# Mutating a nanobody against a Rhodococcus integron cassette protein

The target is an integron gene cassette protein from Rhodococcus, or possibly one domain of it.

Target sequence: MSTTATEIATWMTDIITTEHKVTQTDMVDAIEAKFGPEWTYVNDNDHVSIDRAVLREFRKAHRGGVKWDREDRAWYVDDTAAAEGTDSETTGN

Starting nanobody: EVQLVESGGGVVQPGGSLRLSCAASGFTFDDYYMSWVRQAPGKGPEWVSSISRKGLIILYADSVKGRFTISRDNSKNTLYLQMNSLRPEDTALYYCARDDGGRGISSRGLGNYHSSQGTLVTVSS

Predicted structure:
């Protein structure tokens, strides 16, 4: 297996920019299905989360182009010209 | 008006295959996640599978994983479910559902809209 955290992070960015919005839960499931469960872990709240090295590389890869929706717990990209230029939050949960 | 029309159901023997279709109209199909849901006689609805707007994220219920394949053709506004290795417990009314995507694919409820008809699949010897 030659999969790296950078490869997964790039794939995450491509998925989110193509789909426009993806919940953290859906992304976890997709990563497990494509790359295996070694890239996810059970956090302190007993929920499955994405490997921390992957999230670190993901934040570098999108450089603020991917935003976080706290209410839906989802990453998204703006698909209209009405987007605010200050929505650059990303959570690693 | 939003419409979802399922087809492709029928009677098959165990081990058989069927392909279901869901024709969508009245909305921008590729803006929505789509799901297949089934309801066996006397049971509540059971989520079967979901597919994201562009088809890059796909999920299956454990009971069908490896046997069923969900797909969509956004140019034809059509959702599909290829069902292989069918078992008697797959007998149910199958319907497609539109999901707004804001809460993820895992909605059991199941989506914001589905037709009242569905397509019946019966697996019996």
């Amino acid at each position: 297996m030659s999969t790296t955290a950078t490869e997964i992070a790039t794939w995450m960015t491509d998925i989110i920019t193509t789909e426009h919005k993806v919940t953290q839960t859906d992304m976890v499931d997709a990563i497990e299905a494509k790359f295996g469960p070694e890239w996810t872990y059970v956090n302190d709240n007993d929920h499955v989360s994405i490997d921390r090295a992957v999230l670190r590389e993901f934040r570098k890869a999108h450089r603020g182009g991917v935003k976080w929706d706290r209410e839906d717990r989802a990453w998204y990209v703006d698909d209209t010209a009405a987007a605010e230029g200050t929505d650059s939050e990303t959570t690693g949960n | 008006e939003v419409q979802l029309v399922e087809s492709g159901g029928g009677v098959v023997q165990p081990g058989g295959s069927l392909r279901l279709s869901c024709a969508a109209s009245g909305f921008t199909f590729d803006d929505y996640y789509m799901s297949w849901v089934r309801q066996a006689p006397g049971k509540g609805p059971e989520w079967v599978s979901s597919i994201s707007r562009k088809g890059l994220i796909i999920l299956y219920a454990d009971s069908v994983k490896g046997r069923f394949t969900i797909s969509r053709d956004n140019s034809k506004n059509t959702l599909y479910l290829q069902m292989n290795s069918l078992r008697p417990e797959d007998t149910a009314l199958y319907y497609c559902a539109r999901d707004d995507g804001g809460r993820g694919i895992s909605s059991r409820g199941l989506g914001n809209y589905h037709s009242s008809q569905g397509t019946l699949v019966t697996v019996s010897s």

Numbering is sequential along each chain, with no antibody scheme. The target site combines acidic helical residues (Glu19, Asp26, Asp29), a hydrophobic patch (Ile15, Val22) and a strand running from Lys21 to Thr23. The starting binder meets it mainly through its CDR2 loop.

All structures and binding outcomes here are computed predictions, untested by experiment. Each step mutates the parent, the best design so far.

## Step 1

Binder Ser52 hydrogen-bonds to target Glu19, as do the backbones of Lys54 and Leu56, whose side chains rest against the target helix. What is the predicted binding outcome of S52G/K54R/L56V?

Result: A large reduction. No reliable bound arrangement emerges. Losing the serine hydroxyl and shortening the leucine may loosen the hold around target Glu19, but the three effects cannot be separated.

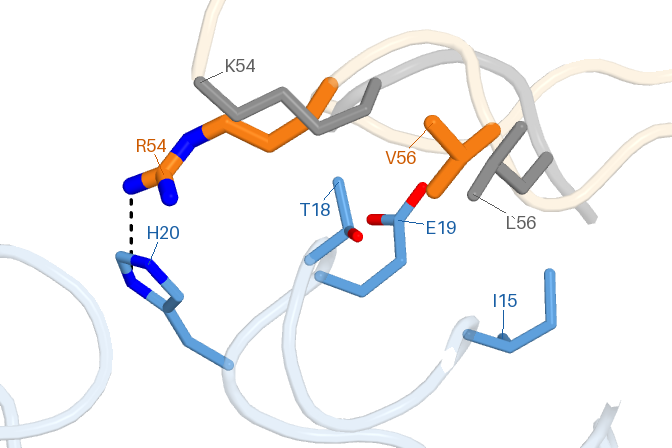
L56V and K54R near target Ile15, Thr18 and Glu19, with old side chains gray, new ones orange and target residues blue. In every panel, a dashed line is a polar contact in that particular model; a bond that most other predictions lack is treated as absent in the text.

## Step 2

Binder Ile57 lies against target Ile15 and Val22, and binder Leu59 against target Asp29. After I57R/L59Y, is the nanobody expected to bind more or less avidly?

Result: Far less avidly, it seems. The binder cannot be placed with any certainty. Putting a charge on the hydrophobic patch is a plausible cause, though the tyrosine may contribute.

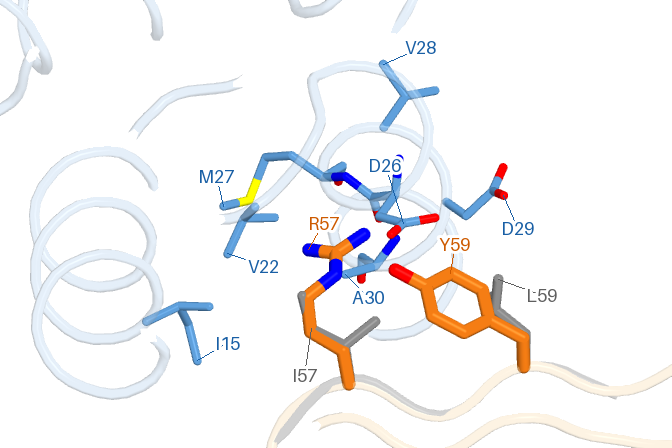
I57R/L59Y overlaid on the parent's pose, near target Ile15, Val22 and Asp29.

## Step 3

Binder Ser52 bonds to target Glu19, Ile57 covers the hydrophobic patch, and Ile105 meets target Asp26 through packing and a backbone hydrogen bond. Is S52K/I57Y/I105R a stronger predicted binder than the parent?

Result: No, much weaker. There is no dependable complex to inspect. Three larger side chains, two of them charged, may crowd the interface.

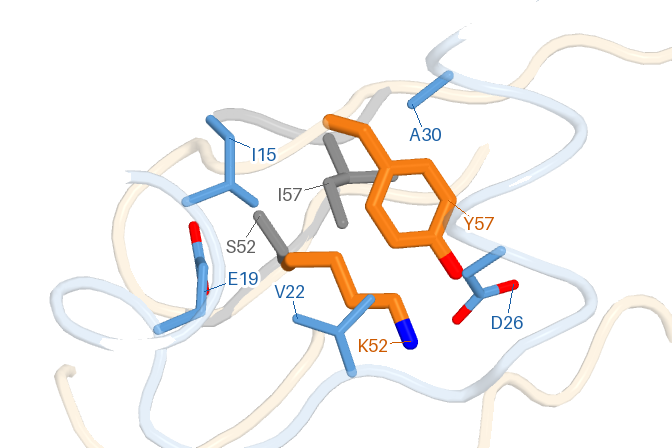
I57Y and S52K overlaid on the parent's pose, near target Ile15, Glu19 and Val22.

## Step 4

Binder Ser52 touches only target Glu19, through a hydrogen bond. Would S52Y be a gain or a loss for modelled binding?

Result: A large gain, and this variant becomes the parent. Tyr52 nestles against target Glu19, Val22 and Asp26 and hydrogen-bonds to Asp26, which binder Leu59 now also touches. The ring probably fills space that serine left empty while carrying a hydroxyl to a new partner.

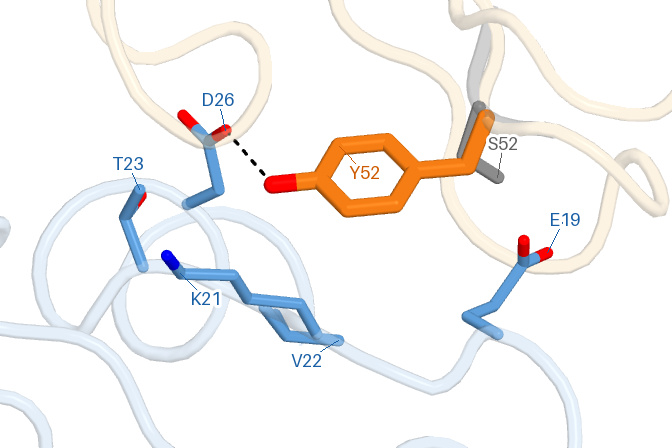
S52Y among target Glu19, Val22, Thr23 and Asp26.

## Step 5

Binder Tyr52 spans target Glu19, Val22 and Asp26, while the backbone of binder Gly55 bonds to that glutamate. What is the computed binding verdict on Y52S/G55S?

Result: Unfavorable, with weaker binding predicted. Ser52 recovers its bond to target Glu19, but Ser55 only grazes that residue. The missing ring likely matters, and replacing glycine may add to the cost.

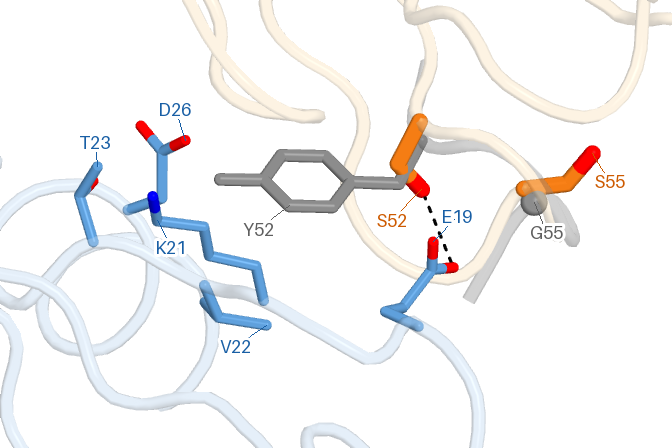
Y52S/G55S beside target Glu19, Val22 and Asp26.

## Step 6

Binder Gly101, in CDR3, has no lasting contact with the target. What is the predicted binding outcome of G101N?

Result: No meaningful shift, so the parent stays. Asn101 finds no steady partner either, which probably explains the indifference.

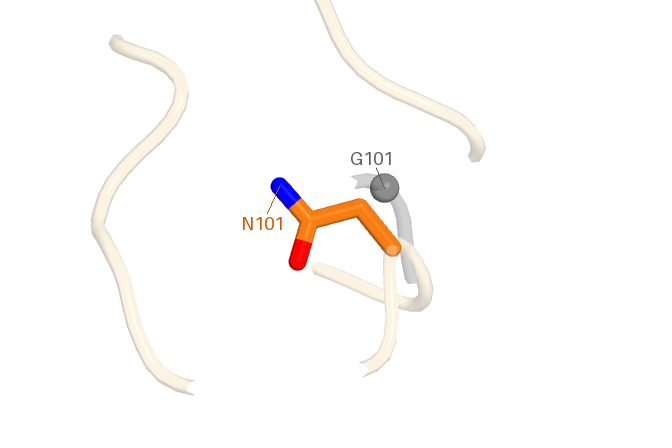
G101N, with no target residue near enough to draw.

## Step 7

Binder Arg53 hydrogen-bonds to target Glu19 through its own backbone and also bonds to the glutamate's backbone. After R53N, is the nanobody expected to bind more or less avidly?

Result: Apparently neither, and the parent is kept. Asn53 retains only the bond from its own backbone, suggesting that the arginine side chain adds little.

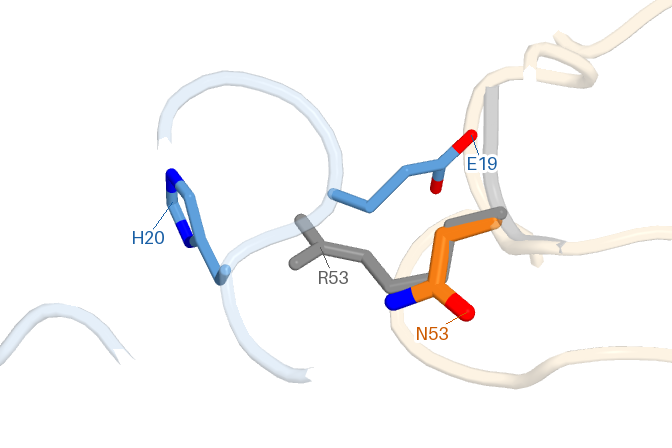
R53N next to target Glu19 and His20.

## Step 8

Binder Arg53 bonds to target Glu19, Leu56 leans on target Ile15, Thr18 and Glu19, and binder Ser106 has no steady contact. Is R53N/L56N/S106N a stronger predicted binder than the parent?

Result: No, weaker. Asn56 adds a bond to target Glu19 but leaves Thr18, while binder Asn106 merely brushes target Thr23 and Thr25. Binder Tyr33 loses its bond to the target Lys21 backbone. Since R53N alone is neutral, lost leucine packing is a reasonable suspect, though it is not isolated.

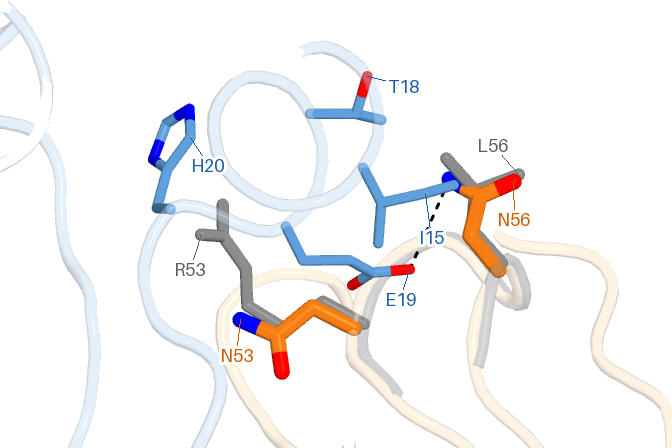
L56N and R53N near target Ile15, Thr18 and Glu19.

## Step 9

Binder Arg53 bonds to target Glu19, whereas binder Gly101 and Ser107 lack stable target contacts. Would R53P/G101N/S107Y be a gain or a loss for modelled binding?

Result: A gain, and all three mutations pass into the parent. Pro53 scarcely reaches target Glu19, and neither Asn101 nor Tyr107 holds the target, so their contacts do not explain the result. Proline might stiffen CDR2 helpfully, but no single mutation can take the credit.

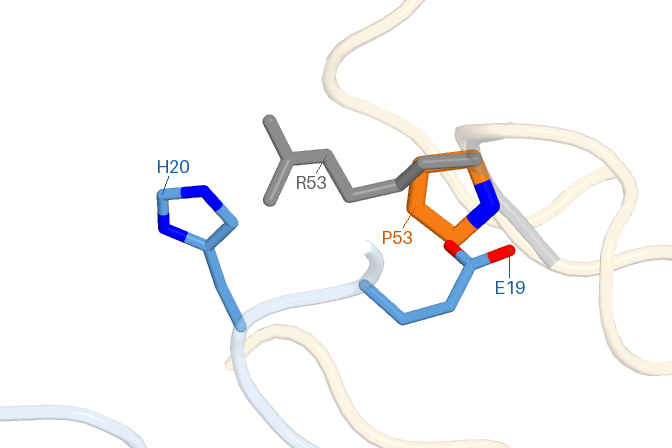
R53P beside target Glu19 and His20.

## Step 10

Binder Pro53 and Ser106 lightly touch target Glu19 and Asp26, respectively, and binder Lys54 lies along target Thr18 and Glu19. What is the computed binding verdict on P53R/K54R/S106R?

Result: Unfavorable, with weaker binding predicted. Arg53 engages target Glu19 and His20, Arg54 keeps the lysine's contacts, and Arg106 forms salt bridges with target Asp26 and Asp29. However, the binder shifts: its Ile105 leaves target Thr23 and Asp72, and its Arg108 loses a salt bridge to target Asp26. That rearrangement, or losing the proline, may outweigh the new charge pairs.

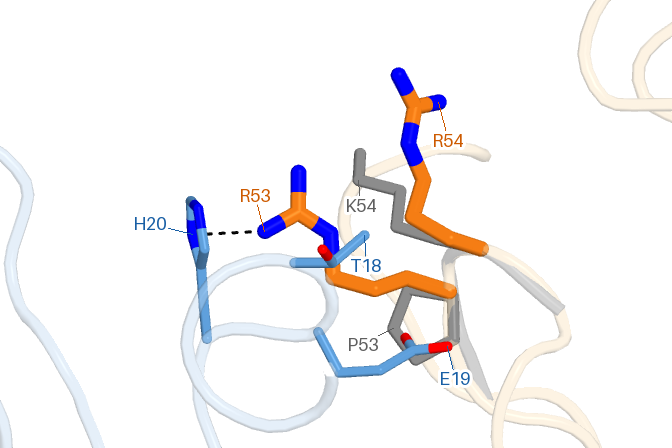
K54R and P53R near target Thr18, Glu19 and His20.

## Step 11

Binder Gly55 makes a backbone hydrogen bond to target Glu19. What is the predicted binding outcome of G55S alone?

Result: A reduction. The bond survives, although binder Ile105 comes away from target Thr23. Local contacts offer no explanation; this turn may prefer backbone angles that glycine adopts more easily.

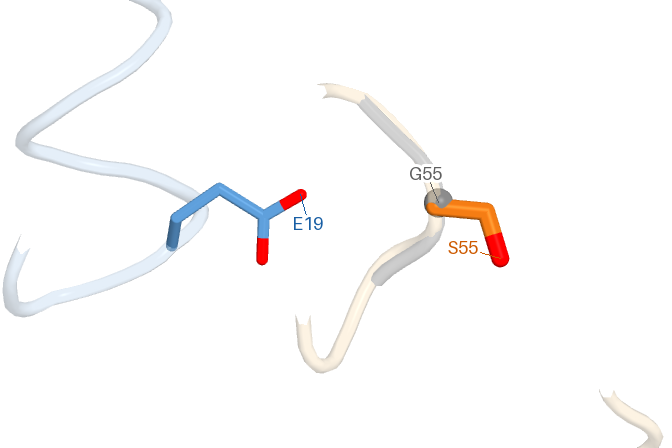
G55S next to target Glu19.

## Step 12

Binder Asn112, in the framework, makes no persistent target contact. After N112G, is the nanobody expected to bind more or less avidly?

Result: Apparently neither; predicted binding looks unchanged and the parent stays. Gly112 also lacks a steady partner, so the position probably matters little to the interface.

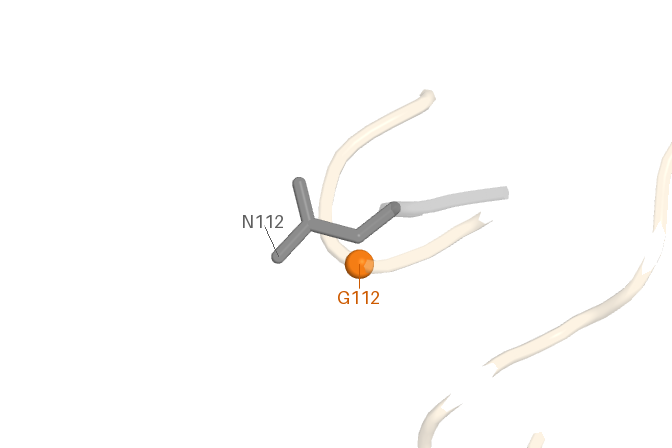
N112G, with no target residue close enough to show.

## Step 13

Neither Asp100 nor Gly102 of the binder's CDR3 steadily touches the target. Is D100N/G102P a stronger predicted binder than the parent?

Result: Yes, stronger, and both mutations are carried forward. Pro102 settles against target Lys21 and Thr23, while Asn100 remains without a target partner. Binder Asn101 and Ser106 gain hydrogen bonds to target Asp72 and Thr23, respectively, as binder Ile105 and Arg108 give up contacts. Proline may brace the loop, and removing a negative charge may suit this acidic site, but their shares are unknown.

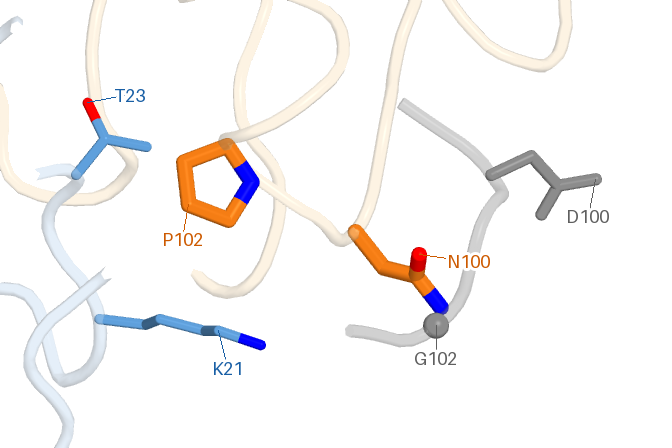
D100N/G102P near target Lys21 and Thr23, with the old binder overlaid on the new pose.

## Step 14

Binder Tyr52 rests on target Glu19, Val22 and Asp26, bonding to Asp26 and the Thr23 backbone. Binder Lys54 lies along target Thr18 and Glu19. Would Y52S/K54S be a gain or a loss for modelled binding?

Result: A large loss. Both serines contact only target Glu19. The binder moves, and its Asn101 and Pro102 let go of target Asp72 and Lys21. The larger side chains probably help position the whole interface.

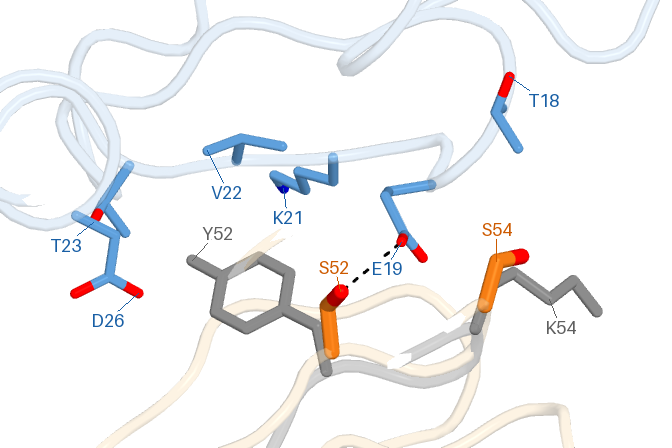
Y52S/K54S among target Thr18, Glu19, Val22 and Asp26.

## Step 15

Binder Tyr52 reaches from target Glu19 to Asp26, binder Pro53 skims that glutamate, and binder Arg103 forms salt bridges with target Glu71 and Asp72. What is the computed binding verdict on Y52T/P53K/R103G?

Result: Very unfavorable, with much weaker binding predicted. Thr52 and the Lys53 backbone bond to target Glu19, Gly103 only grazes target Thr23 and Asp26, and the binder repositions. Losing the ring, the proline and the salt bridges could each contribute.

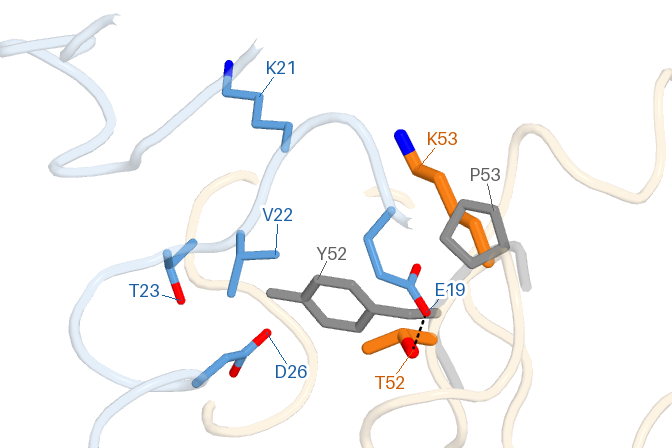
Y52T and P53K near target Glu19, Val22 and Asp26.

## Step 16

Binder Leu59 sits against target Asp26. What is the predicted binding outcome of L59Y?

Result: A reduction. Tyr59 still touches target Asp26, but binder Arg103 trades target Asp72 for Asp26, and binder Asn101 also loses its bond to Asp72. The larger ring may indirectly disturb CDR3.

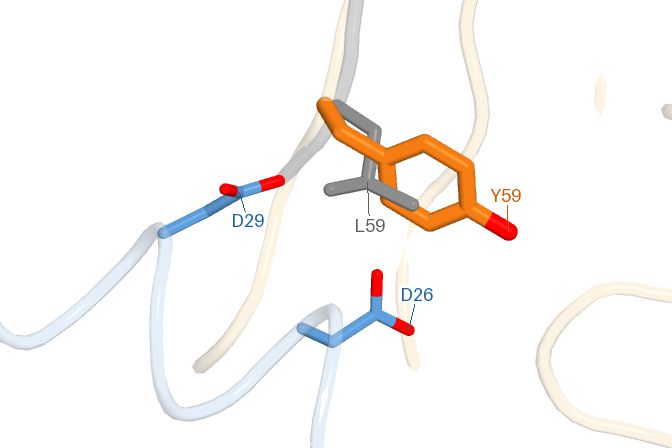
L59Y beside target Asp26 and Asp29.

## What this target wants from a binder

The best design comes from step 13 and carries S52Y/R53P/D100N/G101N/G102P/S107Y. It is predicted to bind far better than the start, through a well-defined interface.

Final nanobody: EVQLVESGGGVVQPGGSLRLSCAASGFTFDDYYMSWVRQAPGKGPEWVSSIYPKGLIILYADSVKGRFTISRDNSKNTLYLQMNSLRPEDTALYYCARDNNPRGISYRGLGNYHSSQGTLVTVSS

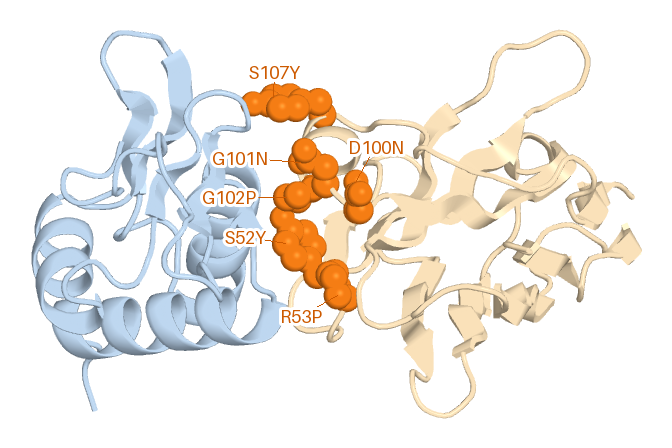
The final complex, with the target pale blue, the binder pale orange and side chains that differ from the start as orange spheres.

The predictions most clearly favor tyrosine at binder position 52, where it packs across target Glu19, Val22 and Asp26 while supplying hydrogen bonds. They also favor a CDR2 turn whose backbone, at positions 54 to 56, holds target Glu19, with glycine at 55. Aliphatic side chains appear to suit binder positions 56, 57 and 59, and binder Tyr33 adds a bond to the target strand.

In CDR3, the favored design places Pro102 against that strand, Ser106 at target Thr23 and Asp26, and binder Asn101 and Arg103 at the target's acidic Glu71–Asp72 loop. The prolines at 53 and 102 and the neutral residue at 100 are supported only as parts of combined mutations.

The predictions argue against replacing Gly55 with serine or Leu59 with tyrosine. Combined mutations also caution against a small residue at 52, a polar one at 56 or a charged or bulky one at 57. Although the site is acidic, extra positive charge does not reliably improve predicted binding, even when new salt bridges form.